# A nanobody against a DUF4258 domain-containing protein

The target is a DUF4258 domain-containing protein from the DPANN group.

Target sequence: MKIINIEMHAFFRMIERGQRYGLDYIETKERAFNTVRSGRFAARKHLSKKHKTYCSYFSDNLSFFVVCLERDDKILIKTVIIEEGKE

Starting nanobody, numbered sequentially along the chain: QVQLVESGGGSVQAGGSLRLSCAASGSTSGIDIMGWFRQAPGKEREGVAALNTGSGSTYYANSVKGRFTVSLDNAKNTVYLQMNSLKPEDTALYYCAALNAFWDSRSEVNDSDYWGQGTQVTVSA

All structures and binding effects here are predictions; none comes from a measurement.

## CDR3 along the target's N-terminal strand and nearby helices

Mutant S57D+L99F+A101L+D104Y, predicted target affinity versus the starting design: higher. In CDR3, L101 keeps alanine's backbone pairing with target I6 and adds packing on target M8 and F11. Y104 rests on target I3, whereas aspartate only grazed target K2, and D57 in CDR2 settles against target M8. Binder position 99 loses contact with target F11, and binder N100 its hydrogen bond to target K29. Added nonpolar contact may outweigh these losses. All four mutations carry forward.

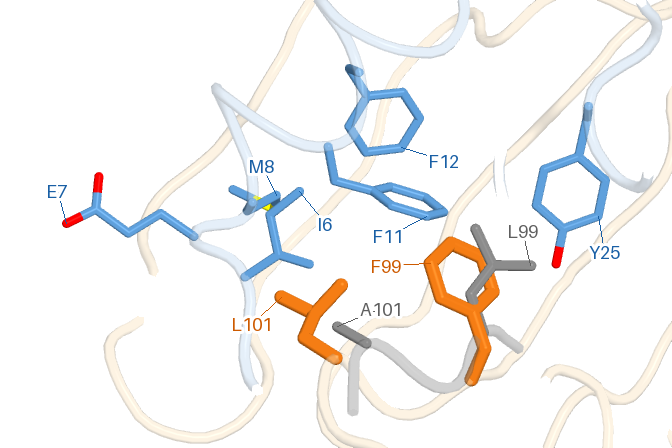
A101L and L99F near target I6, M8, F11 and Y25, with old side chains gray, new ones orange and target residues blue. In every panel, a dashed line is a polar contact in that particular model; the text follows the consensus of the predictions, so the two can differ.

Quick pass on L101P+F102Y+W103V: it seems to hurt predicted binding. These CDR3 positions previously paired with the backbone of target I4 and I6 and packed on target I3, N5 and F33. The mutant cannot be placed reliably and is dropped. Proline lacks a backbone NH, so it may disrupt the pairing.

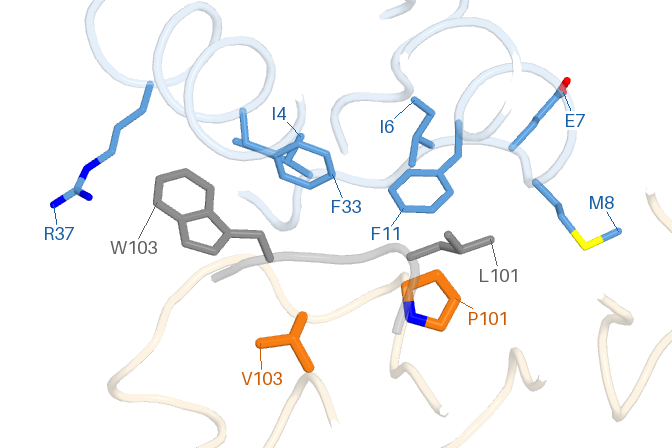
W103V and L101P laid onto the earlier pose, near target I4, I6, F11 and F33.

Relative to the best design so far, D113L makes the predicted interaction weaker. D113 in CDR3 hydrogen-bonds to target Y25 and forms a salt bridge with target K29. Leucine's side chain can do neither, which plausibly explains the loss, although its pose is uncertain. D113 stays.

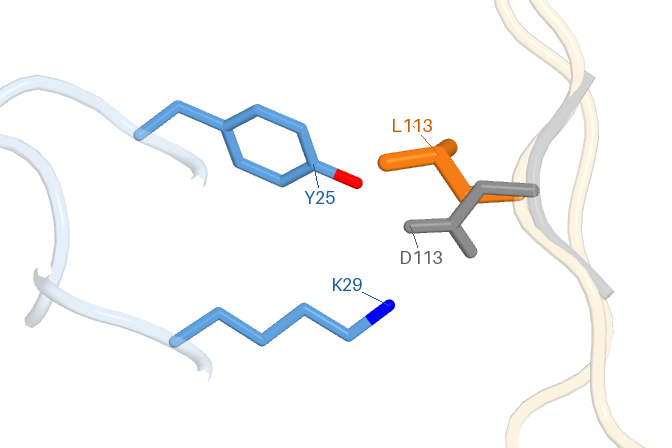
D113L laid onto the earlier pose, beside target Y25 and K29.

Mutant D57N+W103F+S105T has lower predicted affinity than the best design so far. Beforehand, binder D57 touches target M8, W103 packs on target I4 and F33, and S105 has a backbone hydrogen bond to target R37. No dependable pose emerges afterward. Phenylalanine may fill tryptophan's space poorly, but the effects cannot be separated, and none of the mutations is kept.

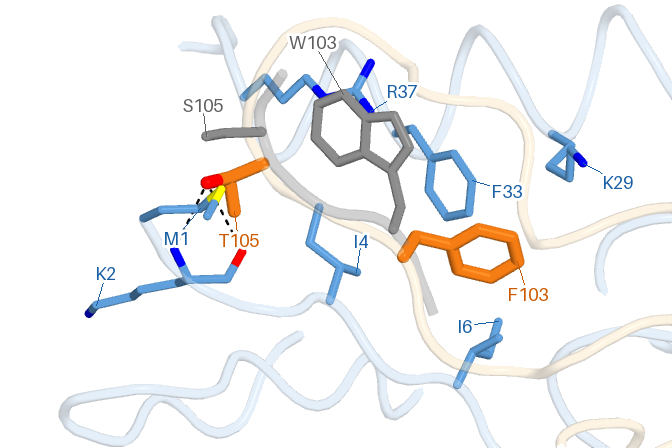
W103F and S105T near target K2, I4, F33 and R37.

## CDR1, CDR2 and the middle of CDR3

A quick pass on G30S+D32N suggests that it helps predicted binding. Neither CDR1 position touches the target consistently before or after, so direct contacts do not explain the gain. Both mutations carry forward.

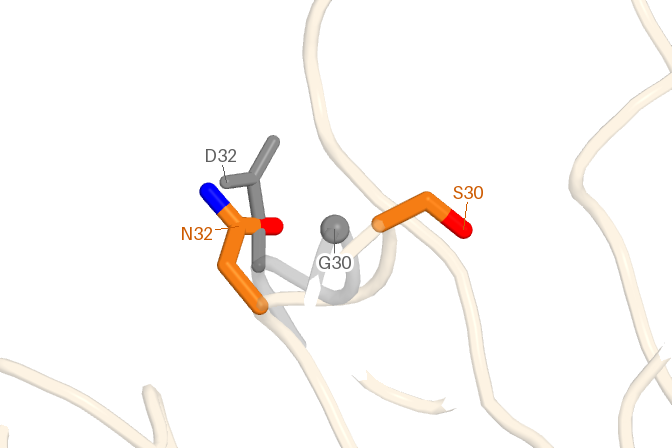
G30S and D32N, with no target residue close enough to draw.

Relative to the best design so far, I33Y+D57S+W103G+S105G makes the modelled interaction far weaker. Binder I33 and D57 previously packed on target M8, S105 paired with target K2, and W103 lay against target I4, I6, K29 and F33. The mutant has no trustworthy placement and is discarded. The glycines remove a large ring and probably loosen the paired stretch of CDR3.

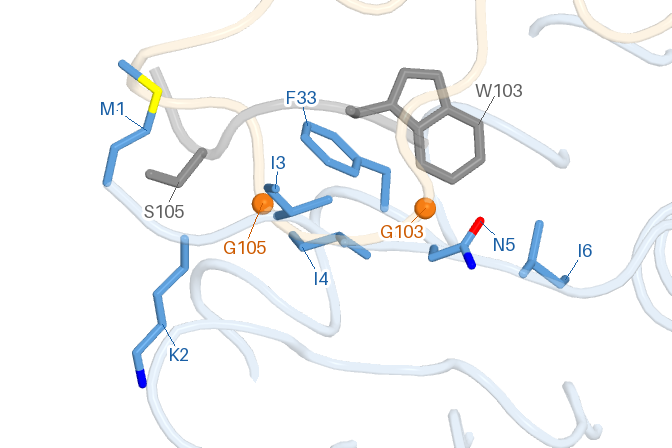
W103G and S105G laid onto the earlier pose, near target K2, I4, I6 and F33.

Mutant Y59F+S105T+S107F, predicted affinity versus the best design so far: lower. Without the hydroxyl, F59 in CDR2 still touches target M8 and F12 but not H9. T105 keeps the backbone pairing with target K2, yet positions 105 and 107 both lose hydrogen bonds to target R37. Binder D57 and L101 also leave target M8. These losses may outweigh a new contact between binder F99 and target Y25. The mutant is set aside.

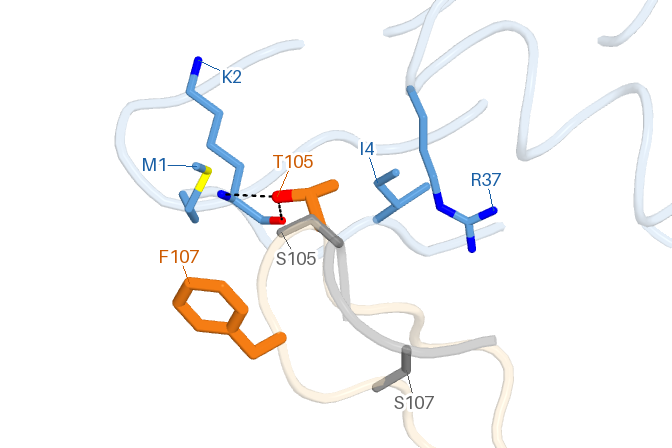
S105T and S107F near target M1, K2, I4 and R37.

Quick pass on D57N+L101K+W103I+S107F: it seems to hurt predicted binding badly. K101 and I103 lose the backbone pairing with target I6 and I4, touching target N5 and I3 instead. N57 loses the hydrogen bond to target H9, and F107 the one to target R37. Lysine's charge probably suits leucine's nonpolar site poorly. Nothing carries forward.

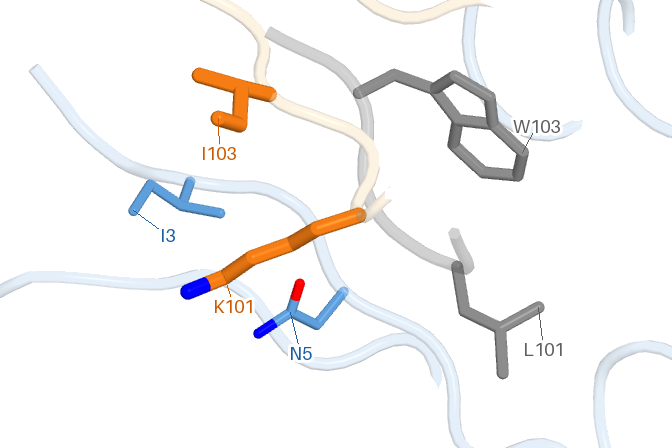
L101K and W103I near target I3 and N5, with the old binder laid onto the new pose.

## CDR3 around target E30, F33 and R37

Relative to the best design so far, E108D makes the predicted interaction stronger. Glutamate only brushed target R37, and the shorter aspartate has no lasting contact. Framework W115 gains a hydrogen bond to target Y25, while binder S105 and S107 lose theirs to target R37 and L101 leaves target M8. These mixed changes offer no clear explanation. E108D is kept.

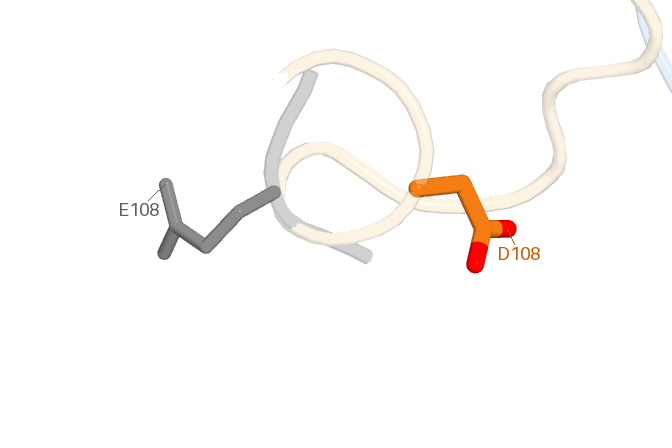
E108D with the old binder laid onto the new pose and no target residue near enough to draw.

Mutant L101H+W103F+R106L+N110D has far lower predicted affinity than the best design so far. H101 loses steady contact and F103 packs only on target I3, so the backbone pairing at both positions disappears. L106 gives up a hydrogen bond to target N34. D110 loses one to target E30, which may repel the new negative charge. The mutant is dropped.

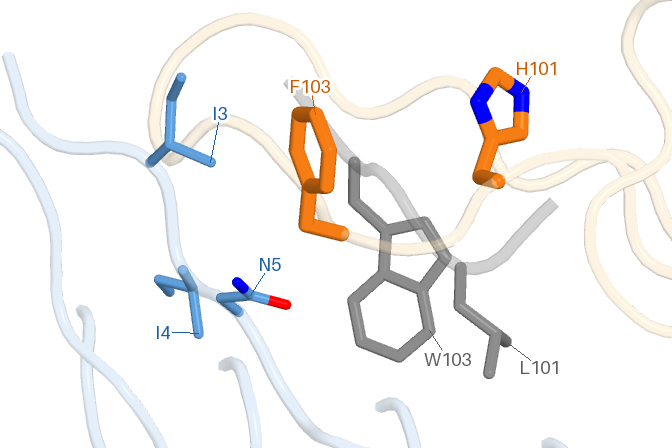
W103F and L101H near target I3, I4 and N5, with the old binder laid onto the new pose.

A quick pass on I33V+A50M+S105L suggests that it hurts predicted binding. Binder V33 still touches target M8, and M50 in CDR2 reaches target M8 and F11 as well as F12. L105 packs on target K2 and I4, whereas serine only skimmed target F33. However, binder F37 loses target F12 and binder Y59 loses target M8, so methionine may be crowding its neighbours. The set is not kept.

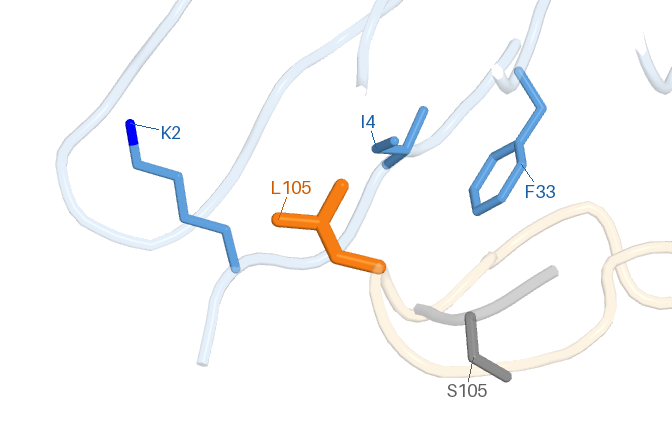
S105L beside target K2, I4 and F33.

Relative to the best design so far, T53V+S107E+N110H makes the computed interaction stronger. Binder positions 53 and 107 have no stable target contact before or after. H110 preserves asparagine's hydrogen bond to target E30, and binder R106 gains a salt bridge to the same glutamate. That bridge may account for the gain, though no single mutation can be credited. All three carry forward.

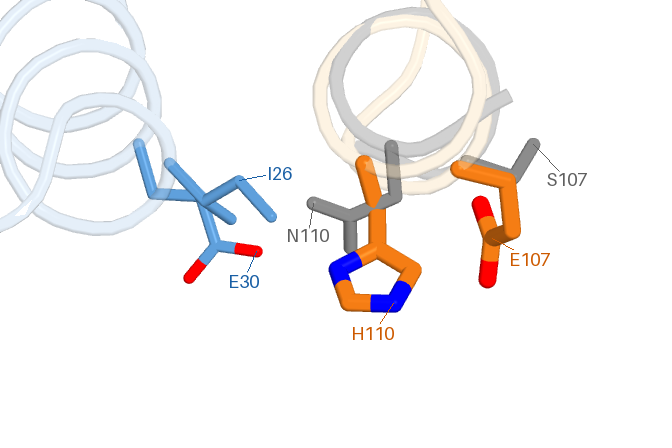
N110H and S107E near target I26 and E30.

## The CDR3 base and strand-facing residues

Mutant Y104H+S112F, predicted affinity versus the best design so far: far lower. H104 retains packing on target I3 but loses target M1 and the backbone hydrogen bond to target R37. F112 loses serine's hydrogen bond to target K29 and finds no replacement contact. Either the smaller ring or the missing serine hydroxyl could be responsible, and both mutations are discarded.

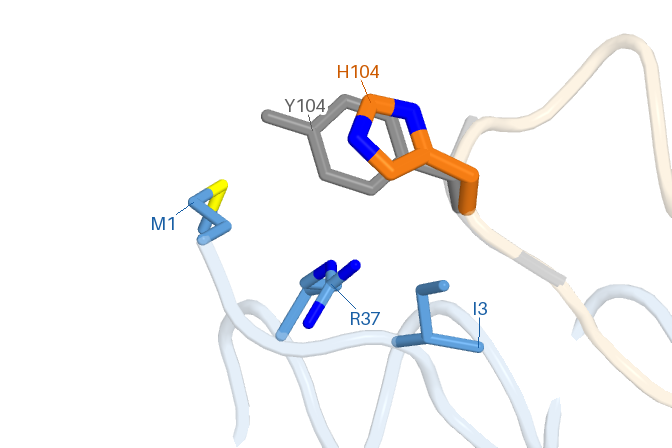
Y104H beside target M1, I3 and R37.

Quick pass on F99V+D113F: it seems to hurt predicted binding severely. V99 still touches target F11. F113 packs on target F11, I15 and Y25, but forfeits the hydrogen bond to target Y25 and the salt bridge with target K29. The binder shifts, and L101 no longer pairs with target I6. As with D113L, a nonpolar side chain appears a poor substitute for the carboxylate. The mutant is dropped.

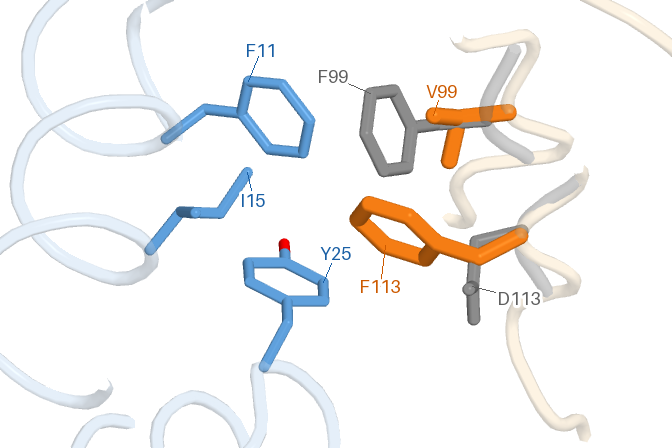
D113F and F99V near target F11, I15 and Y25, with the old binder laid onto the new pose.

Relative to the best design so far, L101V+F102L+S105R+R106Y makes the predicted interaction much weaker. V101 and L102 keep their packing partners, but position 101 loses its backbone hydrogen bonds to target N5 and I6. R105, like serine, hardly reaches the target. Y106 trades the salt bridge with target E30 for a hydrogen bond and packing. Packing alone apparently cannot cover these polar losses, and the set is left behind.

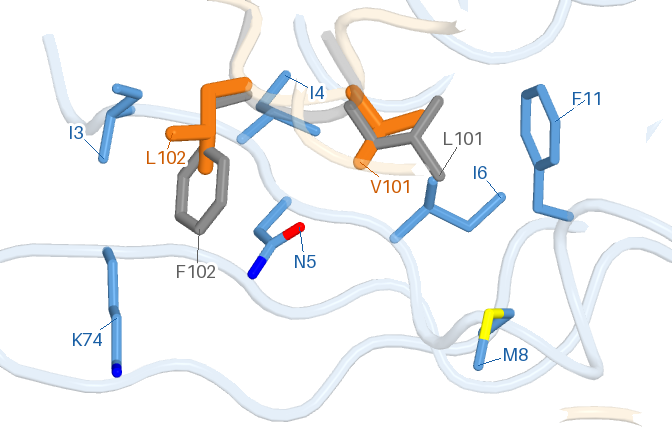
L101V and F102L near target I3, N5, I6 and F11.

Mutant L101F+W103V+V109R has far lower predicted affinity than the best design so far. The pose moves: F101 and V103 lose the pairing with target I6 and I4, and binder F102 leaves target I3 and N5. R109 abandons valine's site on target K29, E30 and F33 for target I26 and a salt bridge with target D24. The new contacts seem unable to replace the strand pairing. None of the mutations is kept.

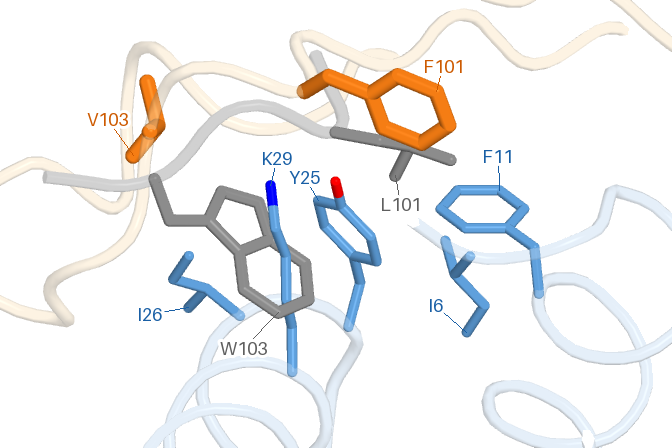
W103V and L101F near target I6, F11, I26 and K29, with the old binder laid onto the new pose.

## The whole interface

The best design overall is G30S+D32N+T53V+S57D+L99F+A101L+D104Y+S107E+E108D+N110H. It is predicted to bind far better than the start, with a confidently modelled interface.

Final sequence: QVQLVESGGGSVQAGGSLRLSCAASGSTSSINIMGWFRQAPGKEREGVAALNVGSGDTYYANSVKGRFTVSLDNAKNTVYLQMNSLKPEDTALYYCAAFNLFWYSREDVHDSDYWGQGTQVTVSA

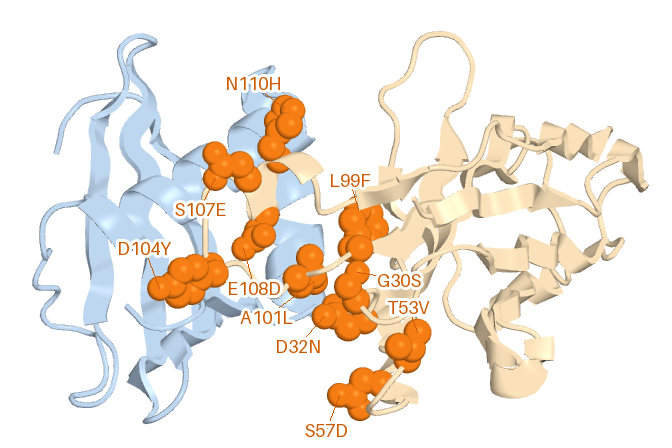
The final complex, with the target pale blue, the binder pale orange and side chains that differ from the start as orange spheres.

The predictions favor a CDR3 that pairs with the backbone of target I4 and I6 and covers the surrounding surface, using leucine at binder position 101 and aromatic F102, W103 and Y104. Every mutant replacing L101 or W103 fares worse, though always alongside other mutations.

Along the target's helical surface, they favor aspartate at binder 113 for target Y25 and K29, the clearest single-position preference at the interface. Nearby, small polar S112 bonds to target K29, compact V109 packs on target F33, and positive R106 and hydrogen-bonding H110 meet target E30. Binder I33, F37, small A50 and Y59 cover the nonpolar patch at target M8 and F12.

The predictions argue against nonpolar residues at binder 113 and, more tentatively, against proline or charge at 101, smaller residues at 103, and bulk at 50 or 112. Extra packing does not appear to repay lost backbone pairing or salt bridges, while modest changes at positions without steady contact, such as 30, 32 and 108, can still improve predicted binding.